# Designing an antibody against a charged helical face of phosphoribosyl-ATP pyrophosphatase

The target is phosphoribosyl-ATP pyrophosphatase from a Nitrospirota bacterium, possibly one domain of it. The site is mostly helical and poses a mixed chemical problem. Glutamates, aspartates, lysines and arginines crowd the surface, while leucine, valine, isoleucine and phenylalanine offer greasy patches between them. A binder has to pair its charges correctly and still bury something nonpolar.

Every structure here is modelled, and every verdict on binding is a computed prediction from a score of the modelled interface, not a measurement.

The binder is an antibody Fv. H: marks its heavy chain and L: its light chain, and residues are numbered sequentially along each chain as shown. Each trial is compared with the parent sequence, the best design so far.

Target sequence: MILDDLQAVIADRKDRPQARSYVSSLLAKGKDEILKKIGEEAIEVIVASKSGDRQQVVHEMADLWFHCMVLMPEDGVSHHDVFRELERRFNKKENRNE

Starting binder: VH: QVQLQESGPGLVKPSETLSLTCTVSGGSINARKVHWGWIRQPPGKGLEWIGSIFHAGLTEYNPSLKSRVTISVDTSKNQFSLKMNSMTAADTAVYYCARRDTIRTPNFFELSHEVFQYWGQGTLVTVSS VL: QSALTQPPSVSGAPGQRVAISCTGSSANIGIGEDVHWYQQLPRTAPKLLIYGVDKRPSGVPDRFSGSQSGTSASLVITGLQPEDEADYFCQSTDIDTLTFVFGTGTKVTVL

In silico complex, binder last:
């Protein structure tokens, strides 16, 4: 799965920082910079969708997903945690507030 | 093609607030993946980044100036602006507005480049009593 | 915030080669940052000359080239022309302060 491959590269760039690597650059700048990029890419998705440019929506959505994937290790989570949460909501009614 | 033009007073008294506006023509202030910035250059000296705005309120400021600076956008006029409080003689400089572009390759893992692609002509602001 | 250090001036005759250094630290040249270069003709705004260490925007002659090694970068002008007389600034991002930083500037004089 492409997200597994992406996670593996992100983990490698965290463990072995490389010059001229965007992932290494984001991680070196820190979590607040990653969070800022997520906000910016989310705005770009909105703009692309409102303009009706289908190909641009795909490009901006991929940018948003990428930056979310870079963030996840910094919060100690993975895309599999997100998938398990989505599967739980899809298959069963959530009832945890008792 | 995108053109930027600074406007505002050329003379500011000490302790007062500088207010500059940058008018964007030949393009939209809502252009994709750009930031609108302010950079200054004291006479005979180098360049200092003041701050930038990604439209609708995502701002970045030079930490050394952050307490005195506000950058804002007026999309209806295709303009962005700079306010800098508590001006001193050390703030005398040519003030440029600029568009910062992100140049990205298709490969997510290669470094993207943040460049100041388009600049205004600059406006001299003198702080004097 | 720290500046990137450049020689104050360099000179050369028409047709010669000049090089301009840009010296920084691991916080602003190295992991996470590429150096960009701007040309500033007298009484004009800076113009992007080289980005991403060695890439030329459309319209920039191939006599301008860039390189980067360790915490230093270099701009080289070959075949120096009278119109190359200008101030040149390097620029990067400081990853500790998240600030765009410019070099101290180099005046190129064509003799």
């Amino acid at each position: 799965m492409i997200l597994d491959d992406l996670q593996a590269v992100i983990a490698d760039r965290k463990d072995r920082p490389q010059a001229r690597s965007y992932v290494s650059s984001l991680l070196a700048k820190g979590k607040d910079e990653i969070l800022k990029k997520i906000g910016e890419e989310a705005i770009e998705v909105i703009v692309a969708s409102k303009s009706g440019d289908r190909q641009q929506v795909v490009h901006e959505m991929a940018d948003l997903w990428f930056h979310c994937m870079v963030l996840m290790p910094e919060d100690g989570v993975s895309h599999h945690d997100v998938f398990r949460e989505l599967e739980r909501r899809f298959n069963k009614k959530e009832n945890r507030n008792e | 093609q995108v053109q930027l033009q600074e406007s505002g007073p050329g003379l500011v008294k000490p302790s007062e607030t500088l207010s500059l506006t940058c008018t964007v023509s030949g393009g939209s202030i809502n252009a994709r993946k750009v930031h609108w910035g302010w950079i200054r250059q004291p006479p005979g000296k180098g360049l200092e980044w003041i701050g930038s705005i990604f439209h609708a309120g995502l701002t970045e400021y030079n930490p050394s100036l952050k307490s005195r600076v506000t950058i804002s956008v007026d999309t209806s006029k295709n303009q962005f602006s700079l306010k800098m409080n508590s001006m001193t003689a050390a703030d005398t400089a040519v003030y440029y507005c600029a568009r910062r572009d992100t140049i990205r390759t298709p490969n997510f893992f290669e470094l993207s480049h943040e460049v100041f692609q388009y600049w205004g002509q600059g406006t001299l602001v003198t702080v004097s009593s | 915030q720290s500046a990137l250090t450049q020689p104050p001036s360099v000179s050369g005759a028409p047709g010669q080669r000049v090089a301009i250094s840009c010296t920084g630290s691991s916080a602003n040249i190295g992991i996470g940052e590429d150096v960009h270069w701007y040309q500033q003709l007298p009484r004009t705004a800076p113009k992007l000359l080289i980005y991403g260490v060695d890439k030329r925007p459309s319209g920039v002659p191939d006599r301008f080239s860039g390189s980067q090694s360790g915490t230093s970068a270099s701009l080289v002008i070959t075949g120096l022309q009278p119109e190359d007389e200008a101030d040149y600034f390097c620029q990067s991002t400081d990853i500790d302060t998240l600030t765009f930083v410019f070099g101290t500037g180099t005046k190129v004089t064509v003799l």

## Trial 1: H:S112A

H:Ser112 sits in the third heavy-chain loop, CDR-H3, where it only grazes the target's Tyr22. The substitution trims its hydroxyl to a plain methyl group.

Upon H:S112A, the complex with the target is predicted to form more readily, so alanine joins the parent sequence. H:Ala112 now rests against Tyr22. A small nonpolar side chain probably suits that aromatic ring better than a polar one.

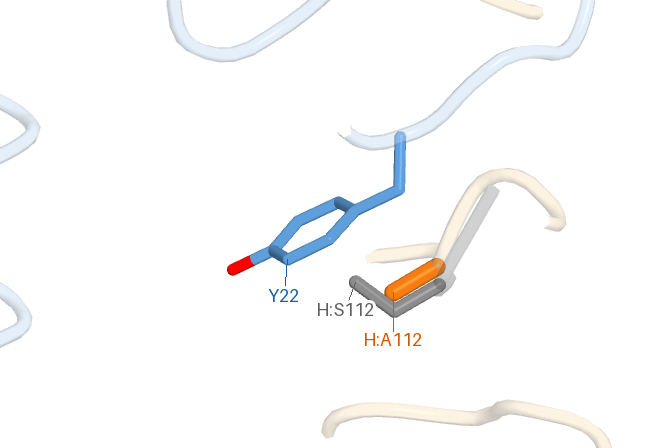
H:S112A beside the target's Tyr22, with the old side chain in gray, the new one in orange and the target in blue. Each close-up shows one of several predicted models, with close polar atoms joined by dashes; the discussion ignores those that don't recur across predictions.

## Trial 2: H:F108E

H:Phe108, also in CDR-H3, lies against the target's Asp63 and Phe66. The substitution replaces its ring with a negative charge.

Put simply, H:F108E is predicted to make this binder stick to the target less tightly, and the parent sequence stays. H:Glu108 keeps no lasting contact. The likely reason is that an acid has little to gain beside a phenylalanine and another acid.

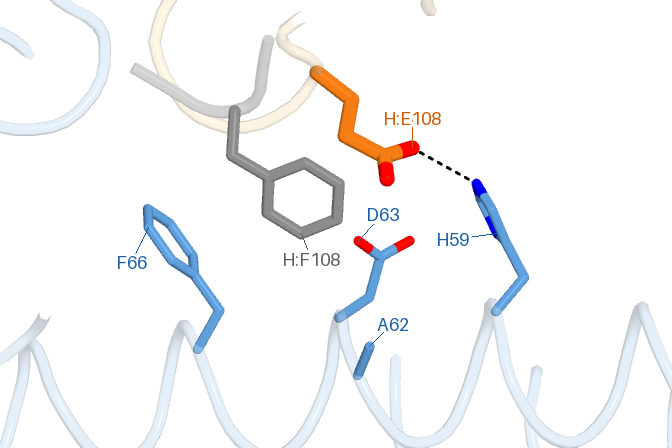
H:F108E near the target's His59, Ala62, Asp63 and Phe66.

## Trial 3: H:R104K + H:F108Y + H:E114I + L:V53L

Three substitutions fall in CDR-H3. H:Arg104 has slight contact with the target's Tyr22, H:Phe108 covers Asp63 and Phe66, and H:Glu114 forms a salt bridge with Lys37. In CDR-L2, L:Val53 just reaches Arg20.

Basically, this set pushes predicted binding downward, and none of it is kept. H:Lys104 gains a salt bridge with Asp63 and L:Leu53 settles on Arg20, but H:Tyr108 touches its neighbors only lightly and H:Ile114 loses the pairing with Lys37. An uncharged side chain cannot replace that salt bridge, which may contribute, though the four effects cannot be separated.

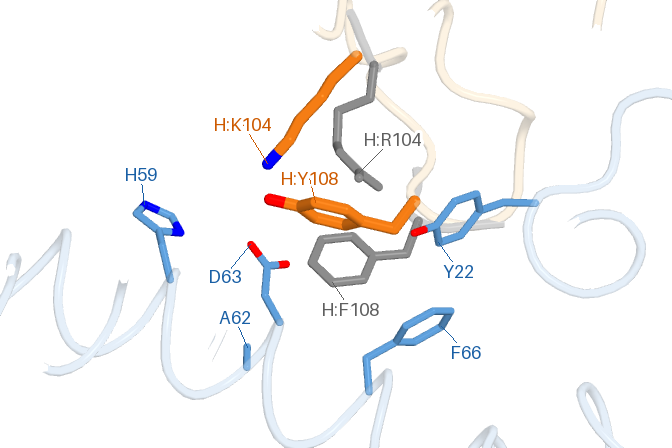
H:F108Y and H:R104K near the target's Tyr22, His59, Ala62, Asp63 and Phe66.

## Trial 4: H:F109P

H:Phe109, near the tip of CDR-H3, reaches a greasy patch formed by the target's Leu6, Val9, Val23 and Phe66. Its backbone also hydrogen-bonds to the backbone of Tyr22.

The binder is changed by H:F109P. What follows for binding is a predicted impairment, so phenylalanine remains. H:Pro109 retains only a faint touch on Phe66, and the backbone bond is gone. Proline's rigid ring restricts the backbone, which probably makes both contacts harder to keep.

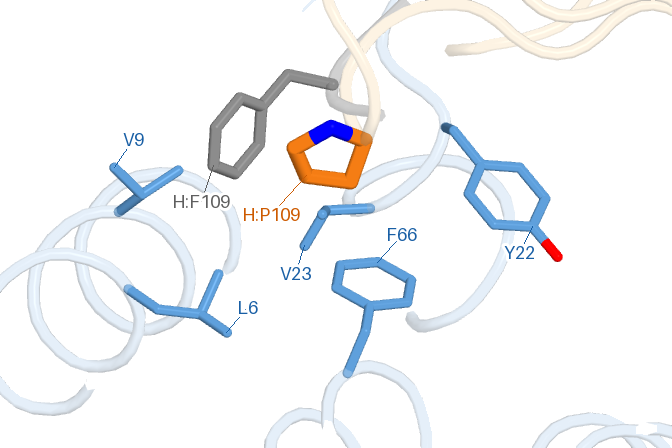
H:F109P near the target's Leu6, Val9, Tyr22, Val23 and Phe66.

## Trial 5: H:F54D + L:D34S

H:Phe54 in CDR-H2 spreads over the target's Glu40, Ile43 and Glu44. L:Asp34 in CDR-L1 forms a salt bridge with Arg20.

With H:F54D + L:D34S in place, predicted binding falls by a large margin, and both are dropped. H:Asp54 now sits near Glu40, acid beside acid, while L:Ser34 has no lasting contact. Repulsion at Glu40 is a plausible part of the loss, but the pair was tested together.

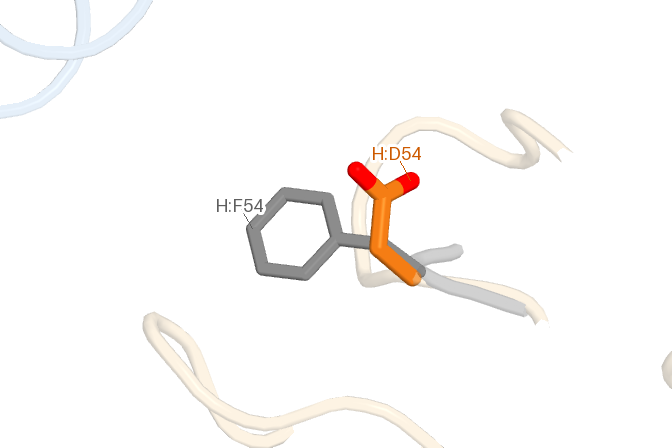
H:F54D, with the old binder laid onto the new pose; no target residue is close enough to be drawn.

## Trial 6: H:F54R + H:L111S

This pair returns to H:Phe54, over the target's Glu40, Ile43 and Glu44, and adds H:Leu111 in CDR-H3. H:Leu111 lies on Arg20 and shares a backbone-to-backbone hydrogen bond with it.

Upon H:F54R + H:L111S, the complex is predicted to form less readily, and the parent sequence is unchanged. H:Arg54 gains salt bridges with Glu40 and Glu44, and H:Ser111 adds a side-chain hydrogen bond to the backbone of Arg20. The new polar contacts perhaps fail to repay the nonpolar cover lost over Ile43, though neither substitution can be blamed alone.

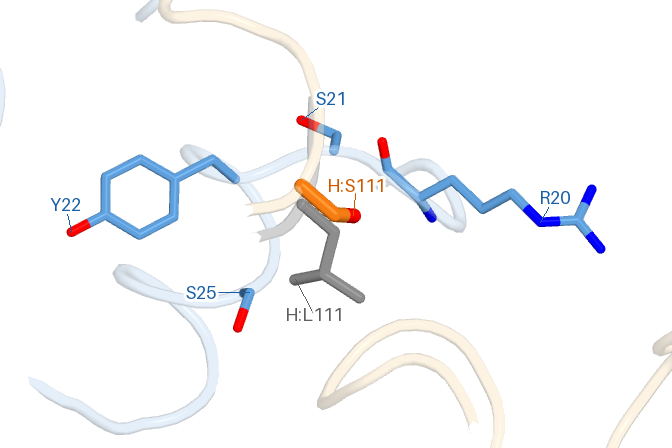
H:L111S near the target's Arg20, Ser21, Tyr22 and Ser25.

## Trial 7: H:A112R + L:V53W

H:Ala112, from the first trial, rests on the target's Tyr22. L:Val53 in CDR-L2 has only a light touch on Arg20. Both now receive much larger side chains.

Put simply, H:A112R + L:V53W is predicted to make this binder stick to the target more tightly, and both enter the parent sequence. H:Arg112 still covers Tyr22 and adds a salt bridge with Asp63, despite sitting near the positive Lys37. L:Trp53 lies against Arg20. Opposite charges meeting at Asp63 probably help, but the two gains are not separated.

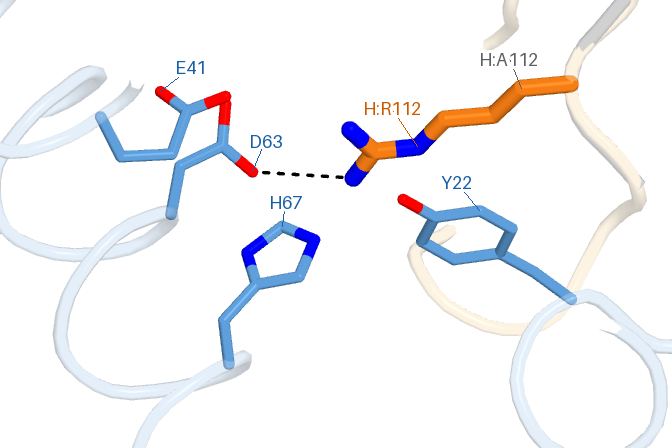
H:A112R near the target's Tyr22, Glu41, Asp63 and His67.

## Trial 8: L:G32A

L:Gly32 in CDR-L1 meets the target through its backbone, which hydrogen-bonds to Ser25. The substitution adds a single methyl group.

Basically, L:G32A pushes predicted binding nowhere, and glycine stays. L:Ala32 makes the same backbone bond and nothing new, presumably because a methyl group is too short to add useful contact.

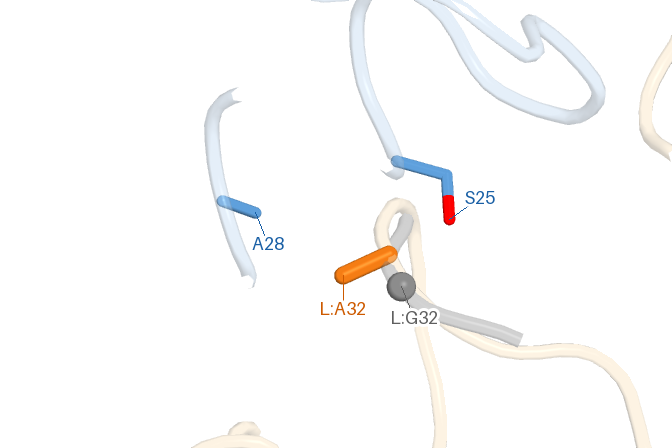
L:G32A near the target's Ser25 and Ala28.

## Trial 9: H:R112Q + L:T93K

H:Arg112 lies on the target's Tyr22 and pairs with Asp63. L:Thr93 in CDR-L3 has minimal contact with Lys29.

The binder is changed by H:R112Q + L:T93K. What follows for binding is a predicted impairment, and neither is carried forward. H:Gln112 still covers Tyr22 but, being neutral, loses the salt bridge. L:Lys93 pairs with the target's Glu33 yet also crowds Lys29 and Lys36. The missing charge pair at Asp63 may matter most, but the trial cannot settle it.

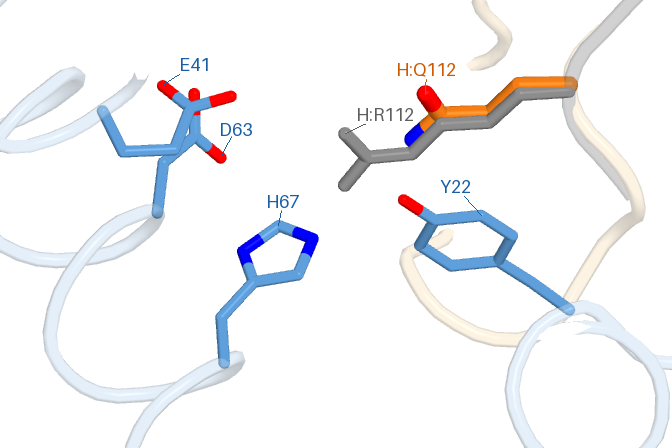
H:R112Q near the target's Tyr22, Glu41, Asp63 and His67.

## Trial 10: H:F109L + L:I31E + L:G32L + L:D34S

H:Phe109 covers the target's Leu6, Val9 and Val23 and holds its backbone bond to Tyr22. In CDR-L1, L:Ile31 lies on Pro17 and Ser24, L:Gly32 bonds to Ser25 through its backbone, and L:Asp34 pairs with Arg20.

With these four in place, predicted binding rises, and all become part of the parent sequence. H:Leu109 keeps Val9 and the backbone bond. L:Glu31 takes over the salt bridge with Arg20 that L:Ser34 gives up, and L:Leu32 adds cover over Ser24 and Ser25. Keeping an acid opposite Arg20 likely helps, though credit belongs to the set.

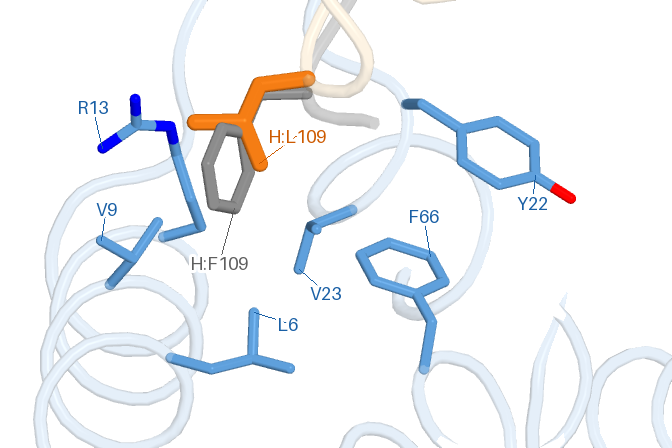
H:F109L near the target's Leu6, Val9, Arg13, Tyr22, Val23 and Phe66.

## Trial 11: H:E60W + H:L109Q

H:Glu60 in CDR-H2 pairs with the target's Lys36, although Glu33 and Glu40 are also near. H:Leu109 lies on Val9 and bonds to Tyr22 through its backbone.

Upon H:E60W + H:L109Q, the complex is predicted to form less readily, and both are set aside. H:Trp60 covers Lys36 and Glu40 but has no charge to offer. H:Gln109 gains a hydrogen bond to Arg13, keeps the one to Tyr22 and leaves Val9. Losing the salt bridge with Lys36 may explain part of the drop.

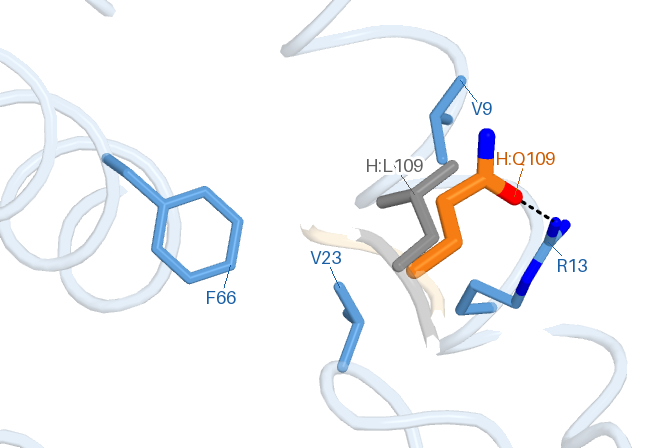
H:L109Q near the target's Val9, Arg13, Val23 and Phe66.

## Trial 12: H:L111I

H:Leu111 lies on the target's Arg20 and shares a backbone-to-backbone hydrogen bond with it. Isoleucine has the same atoms in a different branching pattern.

Put simply, H:L111I is predicted to make this binder stick to the target just as before, and leucine stays. Both contacts survive, as expected from two nonpolar side chains of equal size.

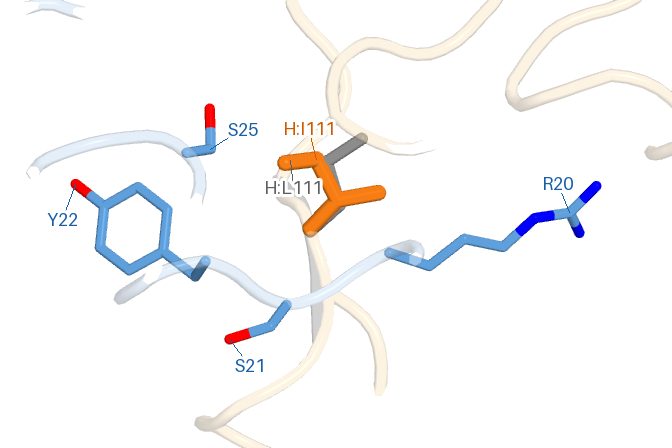
H:L111I near the target's Arg20, Ser21, Tyr22 and Ser25.

## Trial 13: H:R112M

H:Arg112 again gives way, this time alone. It covers the target's Tyr22 and pairs with Asp63, with Lys37 nearby. Methionine is long but uncharged.

Basically, H:R112M pushes predicted binding downward, and arginine stays. H:Met112 still covers Tyr22, but the salt bridge with Asp63 disappears. With contact to the ring preserved, the lost charge is the likeliest cause.

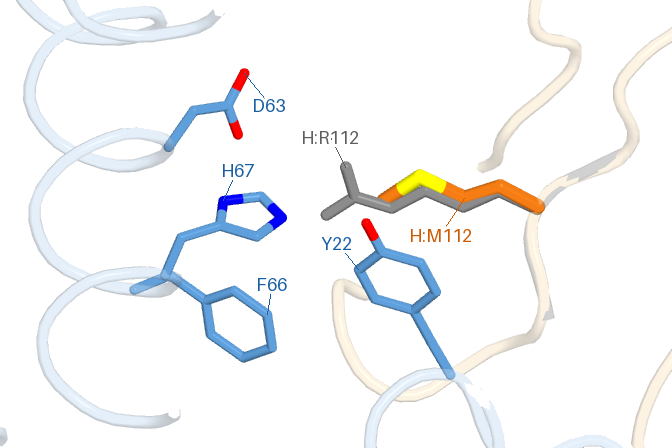
H:R112M near the target's Tyr22, Asp63, Phe66 and His67.

## Trial 14: H:L111Y

H:Leu111, lying on the target's Arg20 with its backbone bond, now becomes a bulky aromatic residue.

The binder is changed by H:L111Y. What follows for binding is a large predicted impairment, and leucine is retained. H:Tyr111 still lies on Arg20, but the backbone bond breaks, and L:Leu32 also loses its backbone bond to Ser25. The extra bulk probably forces the loops apart from their earlier fit.

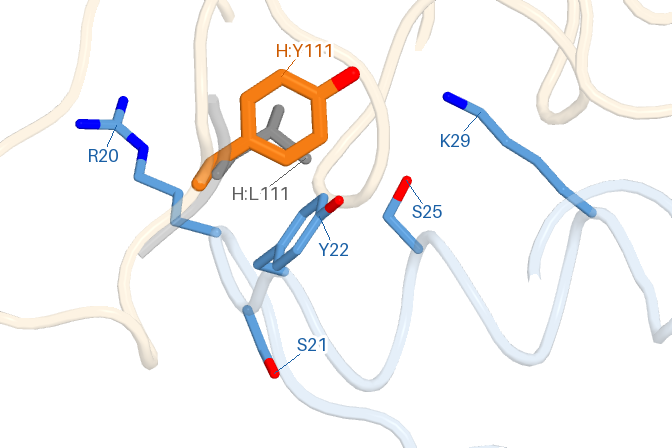
H:L111Y near the target's Arg20, Ser21, Tyr22, Ser25 and Lys29.

## Trial 15: H:F54Y + H:E60V + H:R112N + L:I95Q

H:Phe54 covers the target's Glu40, Ile43 and Glu44; H:Glu60 pairs with Lys36; H:Arg112 lies on Tyr22 and pairs with Asp63; and L:Ile95 in CDR-L3 rests on Lys29.

With all four in place, predicted binding falls far, and none is kept. H:Tyr54 preserves the old cover and gains a hydrogen bond to Glu44, and L:Gln95 still rests on Lys29. H:Val60 touches Lys36 without pairing, while H:Asn112 loses its contacts. Two missing salt bridges are the plainest suspects, but the set hides each share.

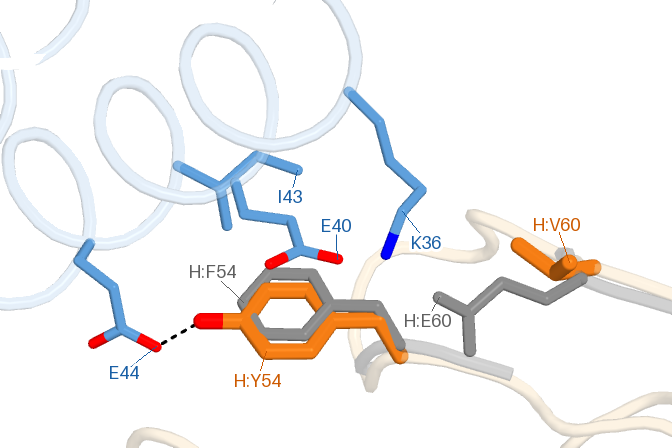
H:F54Y and H:E60V near the target's Lys36, Glu40, Ile43 and Glu44.

## Trial 16: H:E60D

H:Glu60 pairs with the target's Lys36. Aspartate carries the same charge on a shorter side chain.

Upon H:E60D, the complex is predicted to form as readily as before, and glutamate stays. H:Asp60 keeps both the contact and the salt bridge with Lys36, so the retained negative charge probably accounts for the even result.

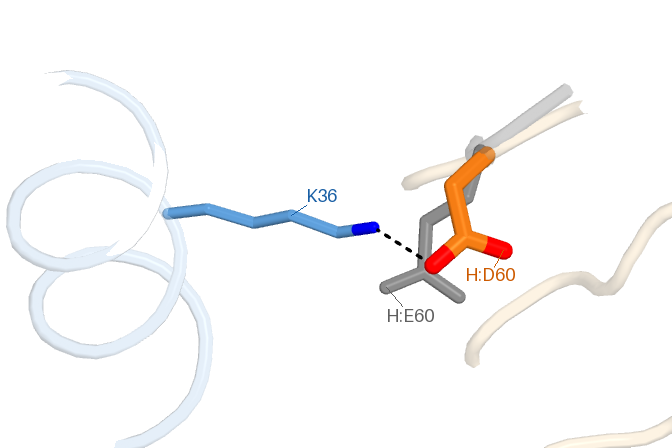
H:E60D beside the target's Lys36.

## Trial 17: H:F108L + H:L109T

These CDR-H3 neighbors share the greasy patch: H:Phe108 lies on the target's Phe66, and H:Leu109 on Val9, with its backbone bonded to Tyr22.

Put simply, H:F108L + H:L109T is predicted to make this binder stick to the target less tightly, and the parent sequence holds. H:Leu108 still reaches Phe66, and H:Thr109 keeps the backbone bond but leaves Val9. Threonine is smaller and more polar than leucine, which may be why, though the pair is not separated.

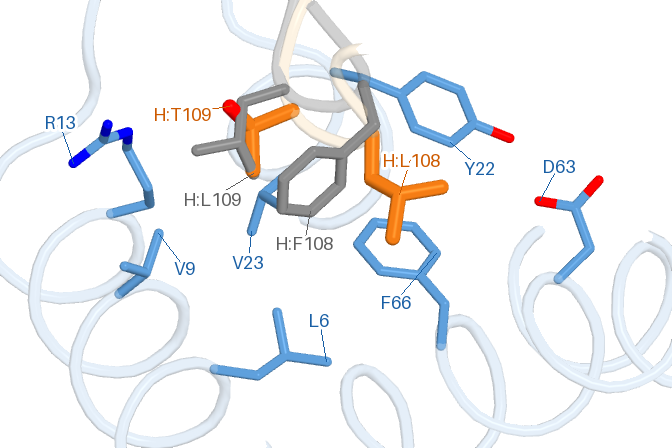
H:F108L and H:L109T near the target's Leu6, Val9, Arg13, Tyr22, Val23, Asp63 and Phe66.

## Trial 18: L:L98Q

L:Leu98 in CDR-L3 lies against the target's Lys29. Glutamine is similar in length but polar.

Basically, L:L98Q pushes predicted binding nowhere, and leucine stays. L:Gln98 still lies on Lys29 and adds a side-chain hydrogen bond to its backbone. That gain may simply offset the loss of nonpolar surface.

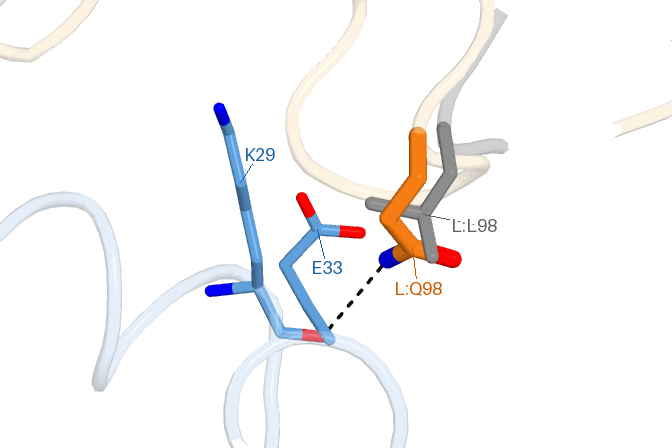
L:L98Q near the target's Lys29 and Glu33.

## The overall best design

The best design is the one from trial 10, predicted to bind far better than the starting binder. It carries H:F109L, H:S112R, L:I31E, L:G32L, L:D34S and L:V53W.

Final binder: VH: QVQLQESGPGLVKPSETLSLTCTVSGGSINARKVHWGWIRQPPGKGLEWIGSIFHAGLTEYNPSLKSRVTISVDTSKNQFSLKMNSMTAADTAVYYCARRDTIRTPNFLELRHEVFQYWGQGTLVTVSS VL: QSALTQPPSVSGAPGQRVAISCTGSSANIGELESVHWYQQLPRTAPKLLIYGWDKRPSGVPDRFSGSQSGTSASLVITGLQPEDEADYFCQSTDIDTLTFVFGTGTKVTVL

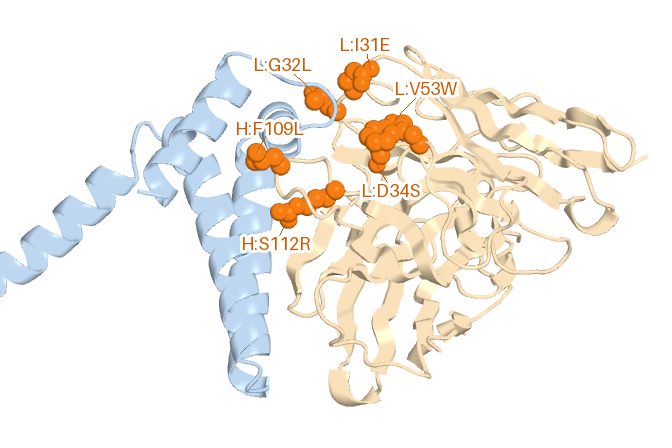
The whole final complex, with the target in pale blue, the binder in pale orange and the side chains that differ from the start as orange spheres.

## What this target wants from a binder

The predictions favor a heavy chain that matches charges around a nonpolar core. H:112 favors arginine, which covers Tyr22 and pairs with Asp63; methionine alone lowers predicted binding, and glutamine and asparagine appear only in losing sets. H:60 favors an acid facing Lys36: aspartate serves as well as glutamate, while tryptophan and valine were tried only in losing combinations.

For the nonpolar core, H:108 favors phenylalanine against Phe66, and glutamate there is best avoided. H:109 favors a nonpolar side chain that keeps the Tyr22 backbone bond. Leucine arrived in a winning set, whereas proline alone does poorly. H:111 accepts leucine or isoleucine on Arg20, but not bulky tyrosine. H:54 appears to favor phenylalanine over Glu40, Ile43 and Glu44; its replacements all came in losing sets, and another acid there looks especially risky.

On the light chain, an acid at L:31 facing Arg20, leucine at L:32 and tryptophan at L:53 all belong to winning sets, so their individual worth is unproven. L:98 tolerates leucine or glutamine. A lysine at L:93, close to Lys29 and Lys36, is a doubtful choice. Overall, the predictions favor opposite charges at Asp63, Lys36 and Arg20, snug nonpolar cover between them, and no side chain that costs the CDR-H3 loop its backbone bonds.